Side-chain replacements in an antibody Fv designed against BarA

The target is the signal transduction histidine-protein kinase BarA.

Target sequence: MKVLYIDDSPLQIKLMGIFLKNNPKLELVPAQSGKEGIYKAQNEPTDIILLDMEMPEMDGEAVLKALKQSHLTSDIPVIMFTSSDEPGLEEKLVNLGAAAFLKKPHGIQALNNTITMVIDRAN

Starting Fv, numbered sequentially along each chain: VH: QVQLLESGGGLVQPGGSLRLSCAASGFTLSSDDMSWVRQAPGKGLEWVSGIRRKGGRTYYADSVKGRFTISRDNSKNTLYLQMNSLRAEDTAVYYCARVNPRSGSRFDYDYWGQGTLVTVSS VL: QSVLTQPPSASGTPGQRVTISCSGSSSNIEFGHVSWYQQLPGTAPKLLIYKNNERLSGVPDRFSGSKSGTSASLAISGLQSEDEADYYCSALDPKVDGLVFGGGTKLTVL

Computed backbone of the complex, before any changes:
């Protein structure tokens, strides 16, 4: 399964690669900006998207909207990541089409459980 | 050897309908992503529609959404393009094309048919 | 108006090296993959280059592709008379939500 991870931090991308290497069924595809992430999701086969909310220029909400408006990517489940405690944020993102929401900081177990739940629900 | 053969083109009036076929040989059509690409006489190439190998999800250019339907019949190894509400600007040679499986992209076409001409004219 | 801009024509003599440009934007070429097609007169297009610079099997190594910023180039070294054709670049464009082709370049071998 191909997992597209959209995060502007090279360090976070590297850490996600380490977190996911214990699951040989998953292949991480990185994107370091919202624009790059949208392009890769449209151009390449992608089974699930991990999307960081806090990014410069094009934040995760804008990326989520673009992904759900495109006929090429609207069916790809998107897990949102954020450190925000804003009330009602999770409901807002789910209403915009997010498949799940994961608050930072999170452990590797919470990440794996969320990915598994989203994959099972998409099947 | 891979071959694609389009058929079903012809002359049709504006508002009419036409169904194009693309017979595939040398590979199983459902194993690869497929597309239709068109070329108006004397003009460049324009992507029209695509269909994924798995799940059969379909995609359309804005210029044809709601009017054209891509489909396939795996038992006949054949791709189709149903064209409704045809307009003069739909006049073109229509090619079917197979996505290159090694490209990692849904839009790189390594095999093309010979094309079939659709003319929309009153 | 084409999203990807190519010169309408190019020419060279046998043995020469010619280049064909394809100008786009940050949304299509800069972050993406450019492909190149050859179309001989009266025939269907033929894929030459994908992923910016990868030659399809069977394409002579005198064909090469490159990308820099928002522009891409197809280079043909050792030009031959059979290279006389139309050449198209292509890229995915998220703003169009689909594939776009350049307007094409007619290459004449003098």
């Amino acid at each position: 399964m191909k997992v597209l991870y959209i995060d502007d931090s090279p360090l976070q991308i590297k850490l996600m690669g380490i977190f996911l290497k214990n699951n040989p069924k998953l292949e991480l595809v990185p994107a370091q900006s919202g624009k790059e992430g949208i392009y890769k999701a449209q151009n390449e086969p992608t089974d699930i998207i991990l999307l960081d909310m806090e990014m410069p220029e094009m934040d995760g909400e804008a990326v989520l909207k673009a992904l759900k408006q495109s006929h090429l990517t609207s069916d790809i489940p998107v897990i949102m990541f954020t450190s925000s405690d804003e009330p009602g944020l999770e409901e807002k993102l789910v209403n915009l089409g997010a498949a799940a929401f994961l608050k930072k900081p999170h452990g590797i177990q919470a990440l794996n459980n969320t990915i598994t739940m989203v994959i099972d629900r998409a099947n | 050897q891979v071959q694609l053969l389009e058929s079903g083109g012809g002359l049709v009036q504006p508002g009419g309908s036409l169904r194009l076929s693309c017979a595939a040989s040398g590979f199983t059509l459902s194993s690869d992503d497929m597309s239709w690409v068109r070329q108006a006489p004397g003009k460049g190439l324009e992507w029209v529609s695509g269909i994924r190998r798995k799940g059969g999800r379909t995609y359309y250019a804005d210029s044809v959404k709601g009017r054209f339907t891509i489909s396939r019949d795996n038992s006949k190894n054949t791709l189709y393009l149903q064209m409704n509400s045809l307009r003069a600007e739909d006049t073109a040679v229509y090619y079917c094309a197979r996505v290159n499986p090694r490209s990692g992209s849904r839009f790189d076409y390594d095999y093309w048919g010979q094309g079939t001409l659709v003319t929309v004219s009153s | 108006q084409s999203v990807l801009t190519q010169p309408p024509s190019a020419s060279g003599t046998p043995g020469q090296r010619v280049t064909i440009s394809c100008s786009g934007s940050s949304s299509n070429i800069e972050f993406g993959h450019v492909s190149w097609y050859q179309q001989l007169p009266g025939t269907a297009p033929k894929l030459l280059i994908y992923k910016n610079n990868e030659r399809l099997s069977g394409v002579p190594d005198r064909f090469s592709g490159s990308k820099s910023g928002t522009s891409a180039s197809l280079a043909i070294s050792g030009l031959q008379s059979e290279d006389e054709a139309d050449y198209y670049c292509s890229a995915l464009d998220p703003k169009v939500d689909g594939l776009v082709f350049g307007g094409g370049t007619k290459l004449t071998v003098l």

All structures and binding outcomes described here come from computation rather than experiment.

Design 1 makes the replacement VH S105G, removing a serine that hydrogen-bonds to target Asn43. The prediction is a probable impairment of binding. The variant cannot be placed reliably on the target, but the missing hydroxyl and a more flexible CDR-H3 are both plausible costs. The starting Fv remains the running best.

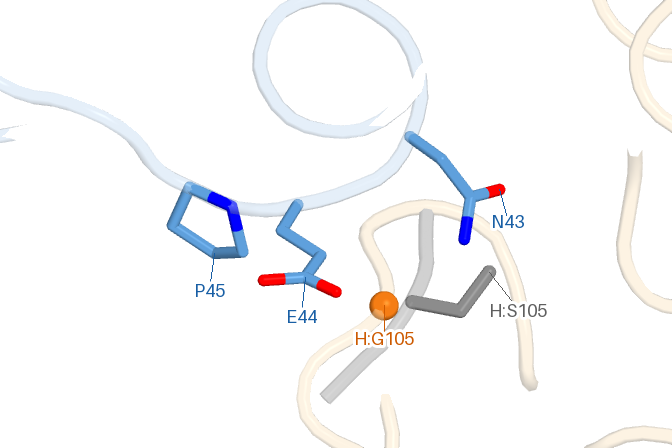
VH S105G is shown beside target Asn43, Glu44 and Pro45, with the old side chain gray, the new residue orange and target residues blue. Each close-up shows one of several predicted models, with close polar atoms joined by dashes; only those that persist from model to model count as bonds in the text.

Design 2 introduces VL L92F in CDR-L3, where leucine rests against target Tyr39, Gln42 and Asn43. With phenylalanine in place, the Fv is expected to bind worse, and leucine stays. No dependable pose emerges; a rigid ring may fit this helical surface poorly.

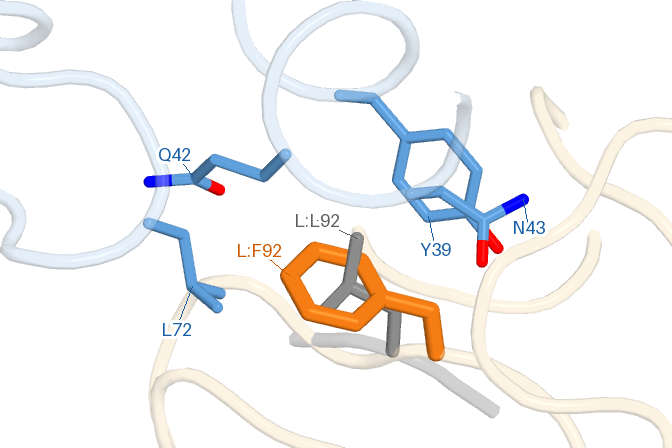
VL L92F is shown with target Tyr39, Gln42, Asn43 and Leu72.

Design 3 combines VH G55R with VL F31R and P94S. VH Gly55 has no steady contact, VL Phe31 lies against target Lys35 and Glu36, and VL Pro94 meets target Tyr39. Predicted binding improves, making this the running best. VH Arg55 hydrogen-bonds to target Asn123, VL Arg31 leans on target Tyr39 and hydrogen-bonds to Gln42, and VL Ser94 has no lasting partner. Hydrogen bonds to the target backbone also shift: VH Arg52 gains one to Thr46, and VH Arg106 loses one to Glu44. The reach and hydrogen-bond donors of the new arginines may help, although no replacement is tested alone.

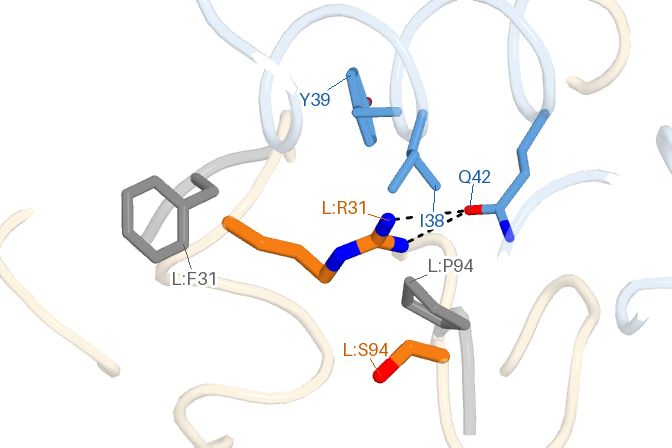
VL F31R and P94S are shown with target Ile38, Tyr39 and Gln42, the old binder laid onto the new pose.

Design 4 carries VH R52Q, Y59R and F107Y. The arginine bonds to the backbone of target Thr46, and both aromatic residues contact target Leu72. Against the running best, the computed outcome is strongly negative for binding, and the set is dropped. The pose is uncertain, so an unfavorable rise in polarity around target Leu72 is only one possible explanation.

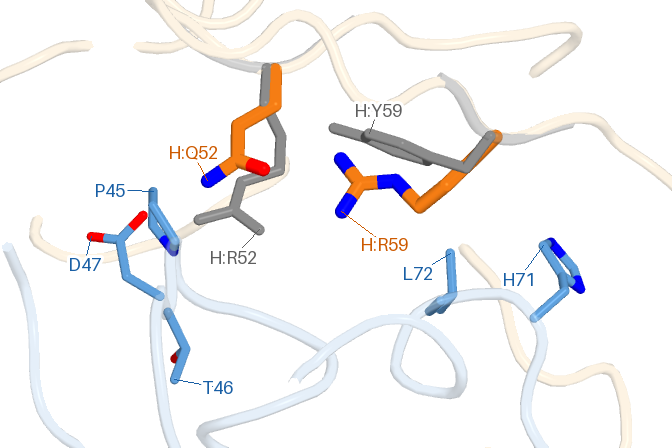
VH R52Q and Y59R are laid onto the earlier design's pose, beside target Pro45, Thr46, Asp47, His71 and Leu72.

Design 5 makes VH D33Y at a CDR-H1 aspartate with no steady target contact. Its modelled hold on the target is firmer, and it becomes the running best. The tyrosine also lacks a steady contact in this model, while VH Arg106 shifts its packing from target Asn43, Glu44 and Pro45 to Leu72. The contacts do not clearly explain the gain, though removing a negative charge near an acidic target loop could contribute.

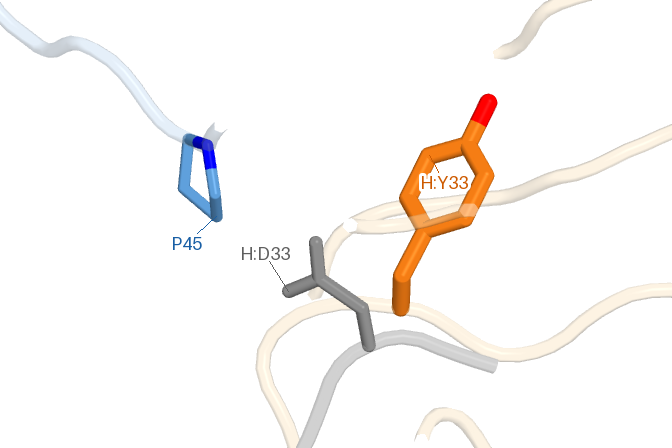
VH D33Y is shown with target Pro45.

Design 6 combines VH G104Y with VL R31T and L92S. The glycine grazes target Asn43, Glu44 and Pro45, the arginine engages target Tyr39 and Gln42, and the leucine covers target Tyr39, Gln42 and Asn43. After these replacements, predicted affinity is much lower, and none is kept. No reliable pose is obtained. Shortening both VL side chains may leave the target helix unsupported, but the added VH bulk could also matter.

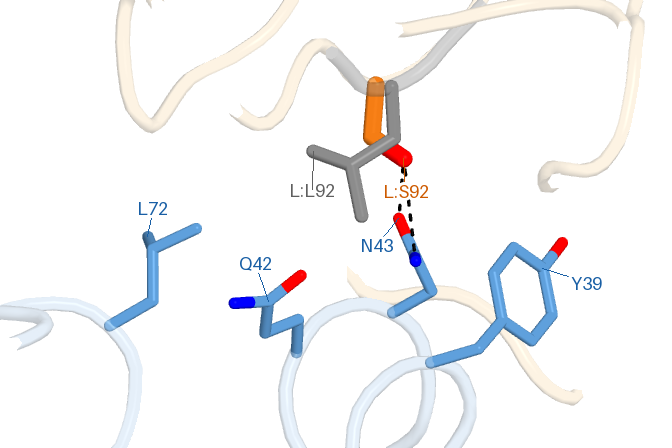
VL L92S is shown with target Tyr39, Gln42, Asn43 and Leu72.

Design 7 joins VH R52P and Y59F to VL L92S. The arginine bonds to the target Thr46 backbone and pairs with Asp47, the tyrosine contacts target His71 and Leu72, and the leucine sits on target Tyr39, Gln42 and Asn43. A large impairment is predicted, leaving the running best unchanged. VH Pro52 makes no steady contact, VH Phe59 retains only target Leu72, and VL Ser92 hydrogen-bonds to target Asn43, which loses its bond to VH Ser105. New backbone hydrogen bonds to target Ala41 and His71 apparently fail to offset these losses, and proline may also distort CDR-H2.

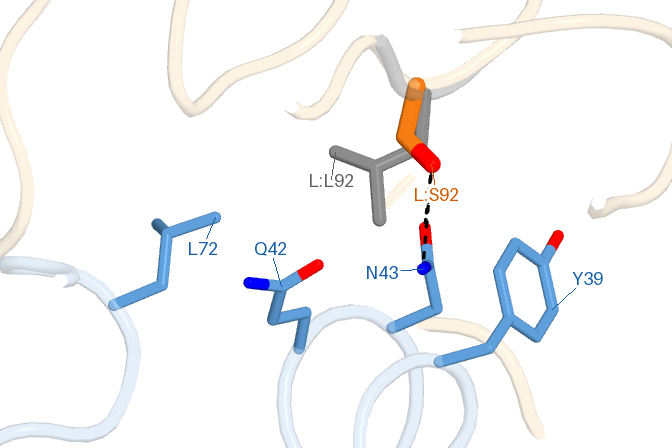
VL L92S is drawn among target Tyr39, Gln42, Asn43 and Leu72.

Design 8 pairs VH R52Q with R106K. VH Arg52 engages target Thr46 and Asp47, while VH Arg106 bonds to the target backbone at Gln42, Asn43 and Leu72 and rests against Leu72. With both replacements in place, the Fv is expected to bind better and becomes the running best. VH Gln52 has no steady contact. VH Lys106 keeps the bonds to target Gln42 and Asn43 and now lies along Asn43, Glu44 and Pro45. The slimmer lysine may suit the end of this helix, although the two effects cannot be separated.

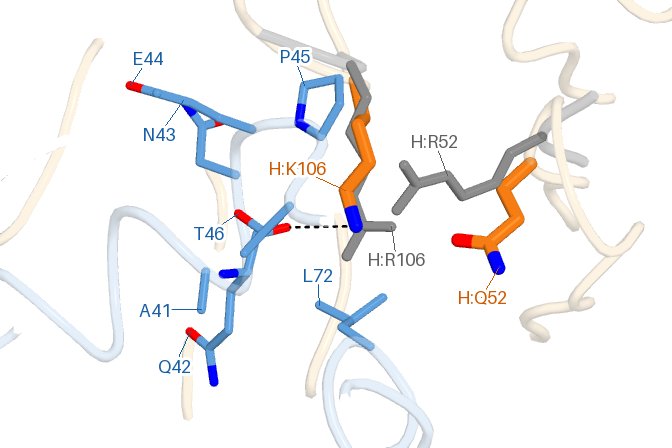
VH R106K and R52Q are shown with target Ala41 through Thr46 and Leu72.

Design 9 introduces VH Y59K and VL L92M. The tyrosine touches target His71 and Leu72, and the leucine touches target Tyr39, Gln42, Asn43 and Leu72. Predicted binding deteriorates sharply, and both replacements are discarded. The model settles on no clear pose; flexible chains may substitute poorly for the defined shapes of a ring and a branched leucine.

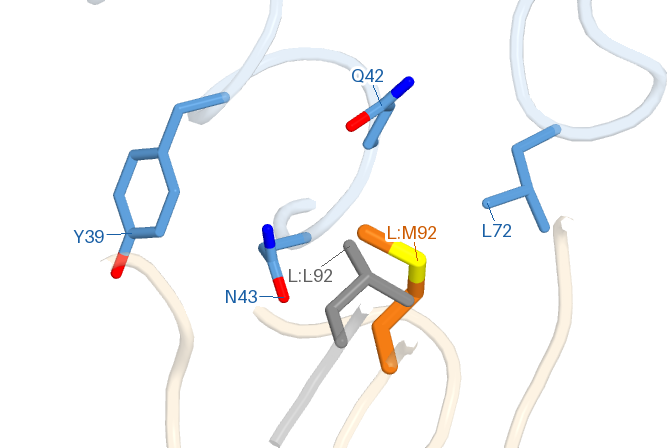
VL L92M is shown with target Tyr39, Gln42, Asn43 and Leu72.

Design 10 makes VH K54F and R102E. The lysine forms a salt bridge with target Asp47, whereas the arginine has no steady partner. The computed outcome is negative for binding, so the running best stands. Neither new residue engages the target consistently. The lost salt bridge is a likely cost, possibly compounded by the charge reversal.

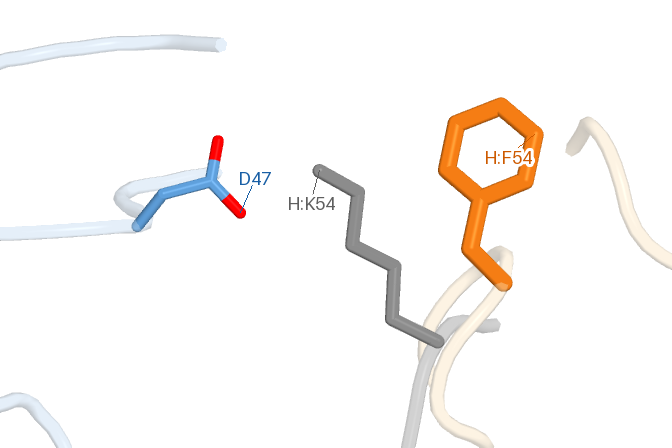
VH K54F is shown with target Asp47.

Design 11 places VH G104H where glycine brushes target Asn43, Glu44 and Pro45. Judged against the running best, its modelled hold is neither firmer nor looser, and glycine is retained. Histidine only skims the same residues and target Lys2, suggesting room for a side chain but little to gain from this one.

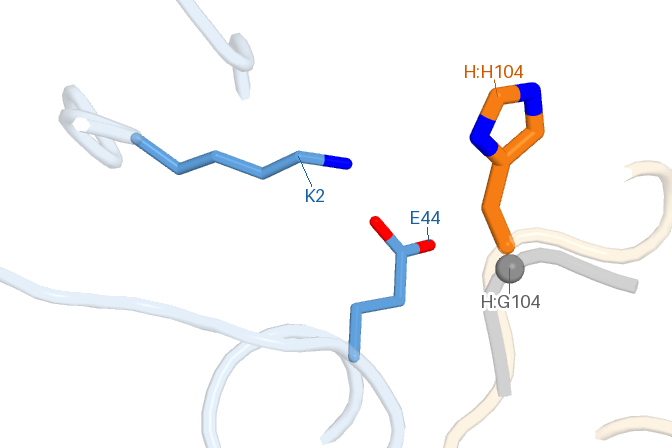
VH G104H is shown with target Lys2 and Glu44.

Design 12 combines VH K54F, at the lysine paired with target Asp47, and VL E30D, at a glutamate without steady contacts. Predicted affinity is lower, and neither is carried forward. Neither new side chain finds a lasting partner, which again suggests a cost from losing the salt bridge.

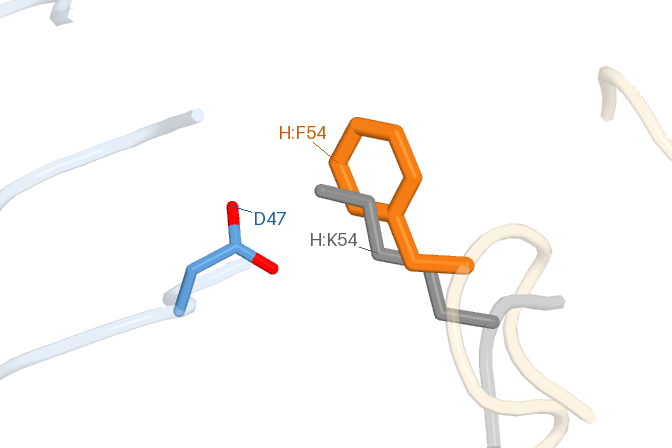
VH K54F is drawn beside target Asp47.

Design 13 couples VH K54F with Y109F. The lysine pairs with target Asp47, and the CDR-H3 tyrosine has no steady contact. The prediction is a probable impairment, and the running best is kept. Neither phenylalanine contacts the target steadily, and VH Tyr59 slips off target His71, perhaps adding to the cost of the missing charge pair.

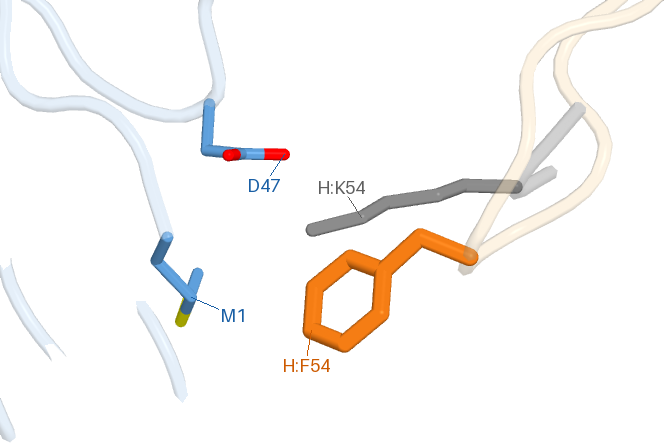
VH K54F is shown with target Met1 and Asp47.

Design 14 combines VH Y33D and K54F with VL E30D. In the running best, VH Tyr33 is now modelled against target Pro45, VH Lys54 pairs with target Asp47, and VL Glu30 lacks a steady partner. With these replacements in place, the Fv is expected to bind about the same, and they are not adopted. VH Asp33 still touches target Pro45, but the salt bridge is lost and contact with target His71 diminishes. VH Arg53 also nears the like-charged target Lys2. VH Gln52 newly meets target Pro45 and bonds to the Thr46 backbone, which may compensate.

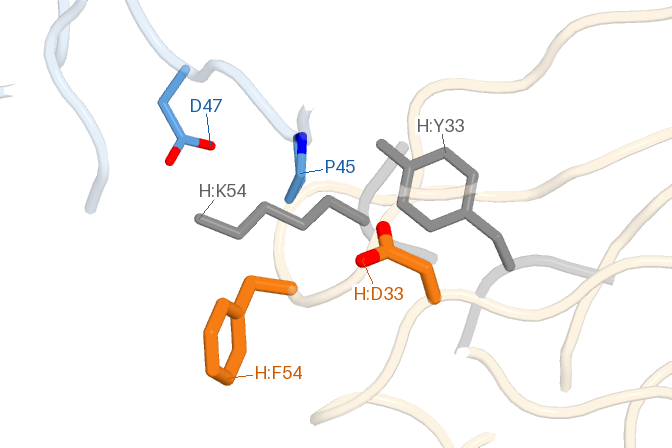
VH Y33D and K54F are shown with target Pro45 and Asp47.

The best overall is design 8, which carries VH D33Y, R52Q, G55R and R106K with VL F31R and P94S. It has a confidently modelled interface and is predicted to bind far better than the starting Fv.

Final sequence: VH: QVQLLESGGGLVQPGGSLRLSCAASGFTLSSDYMSWVRQAPGKGLEWVSGIQRKRGRTYYADSVKGRFTISRDNSKNTLYLQMNSLRAEDTAVYYCARVNPRSGSKFDYDYWGQGTLVTVSS VL: QSVLTQPPSASGTPGQRVTISCSGSSSNIERGHVSWYQQLPGTAPKLLIYKNNERLSGVPDRFSGSKSGTSASLAISGLQSEDEADYYCSALDSKVDGLVFGGGTKLTVL

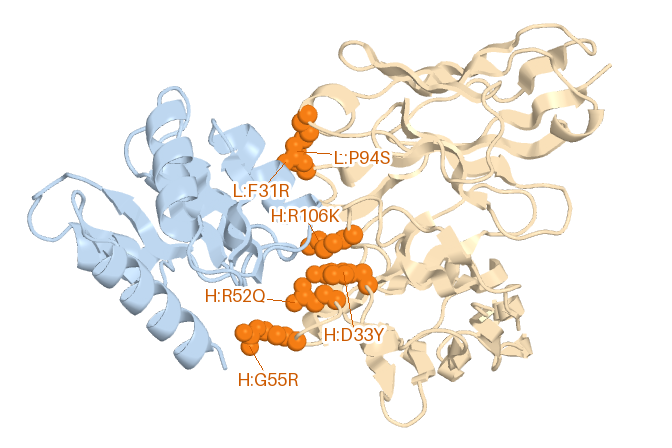
The whole final complex is shown with the target pale blue, the binder pale orange and side chains that differ from the start as orange spheres.

The predictions favor a binder that spans the target helix from Tyr39 to Asn43 and the loop around His71 and Leu72. Packing comes from leucine at VL 92 and aromatic rings at VH 59 and 107, with VH Tyr33 on target Pro45. Polar residues complete the fit: VH Ser105 bonds to target Asn43, VL Arg31 to Gln42, VL His33 to Tyr39, VL Asp97 to Ser70 and His71, and VH Lys106 to the backbone at the helix end. Positive charges at VH Lys54 and Arg57 complement target Asp47 and Asp75.

The predictions disfavor glycine at VH 105 and phenylalanine at VL 92, each tested alone. Combined replacements also argue, less directly, against serine or methionine at VL 92, against replacing VH Tyr59 and, in most settings, against exchanging VH Lys54 for phenylalanine.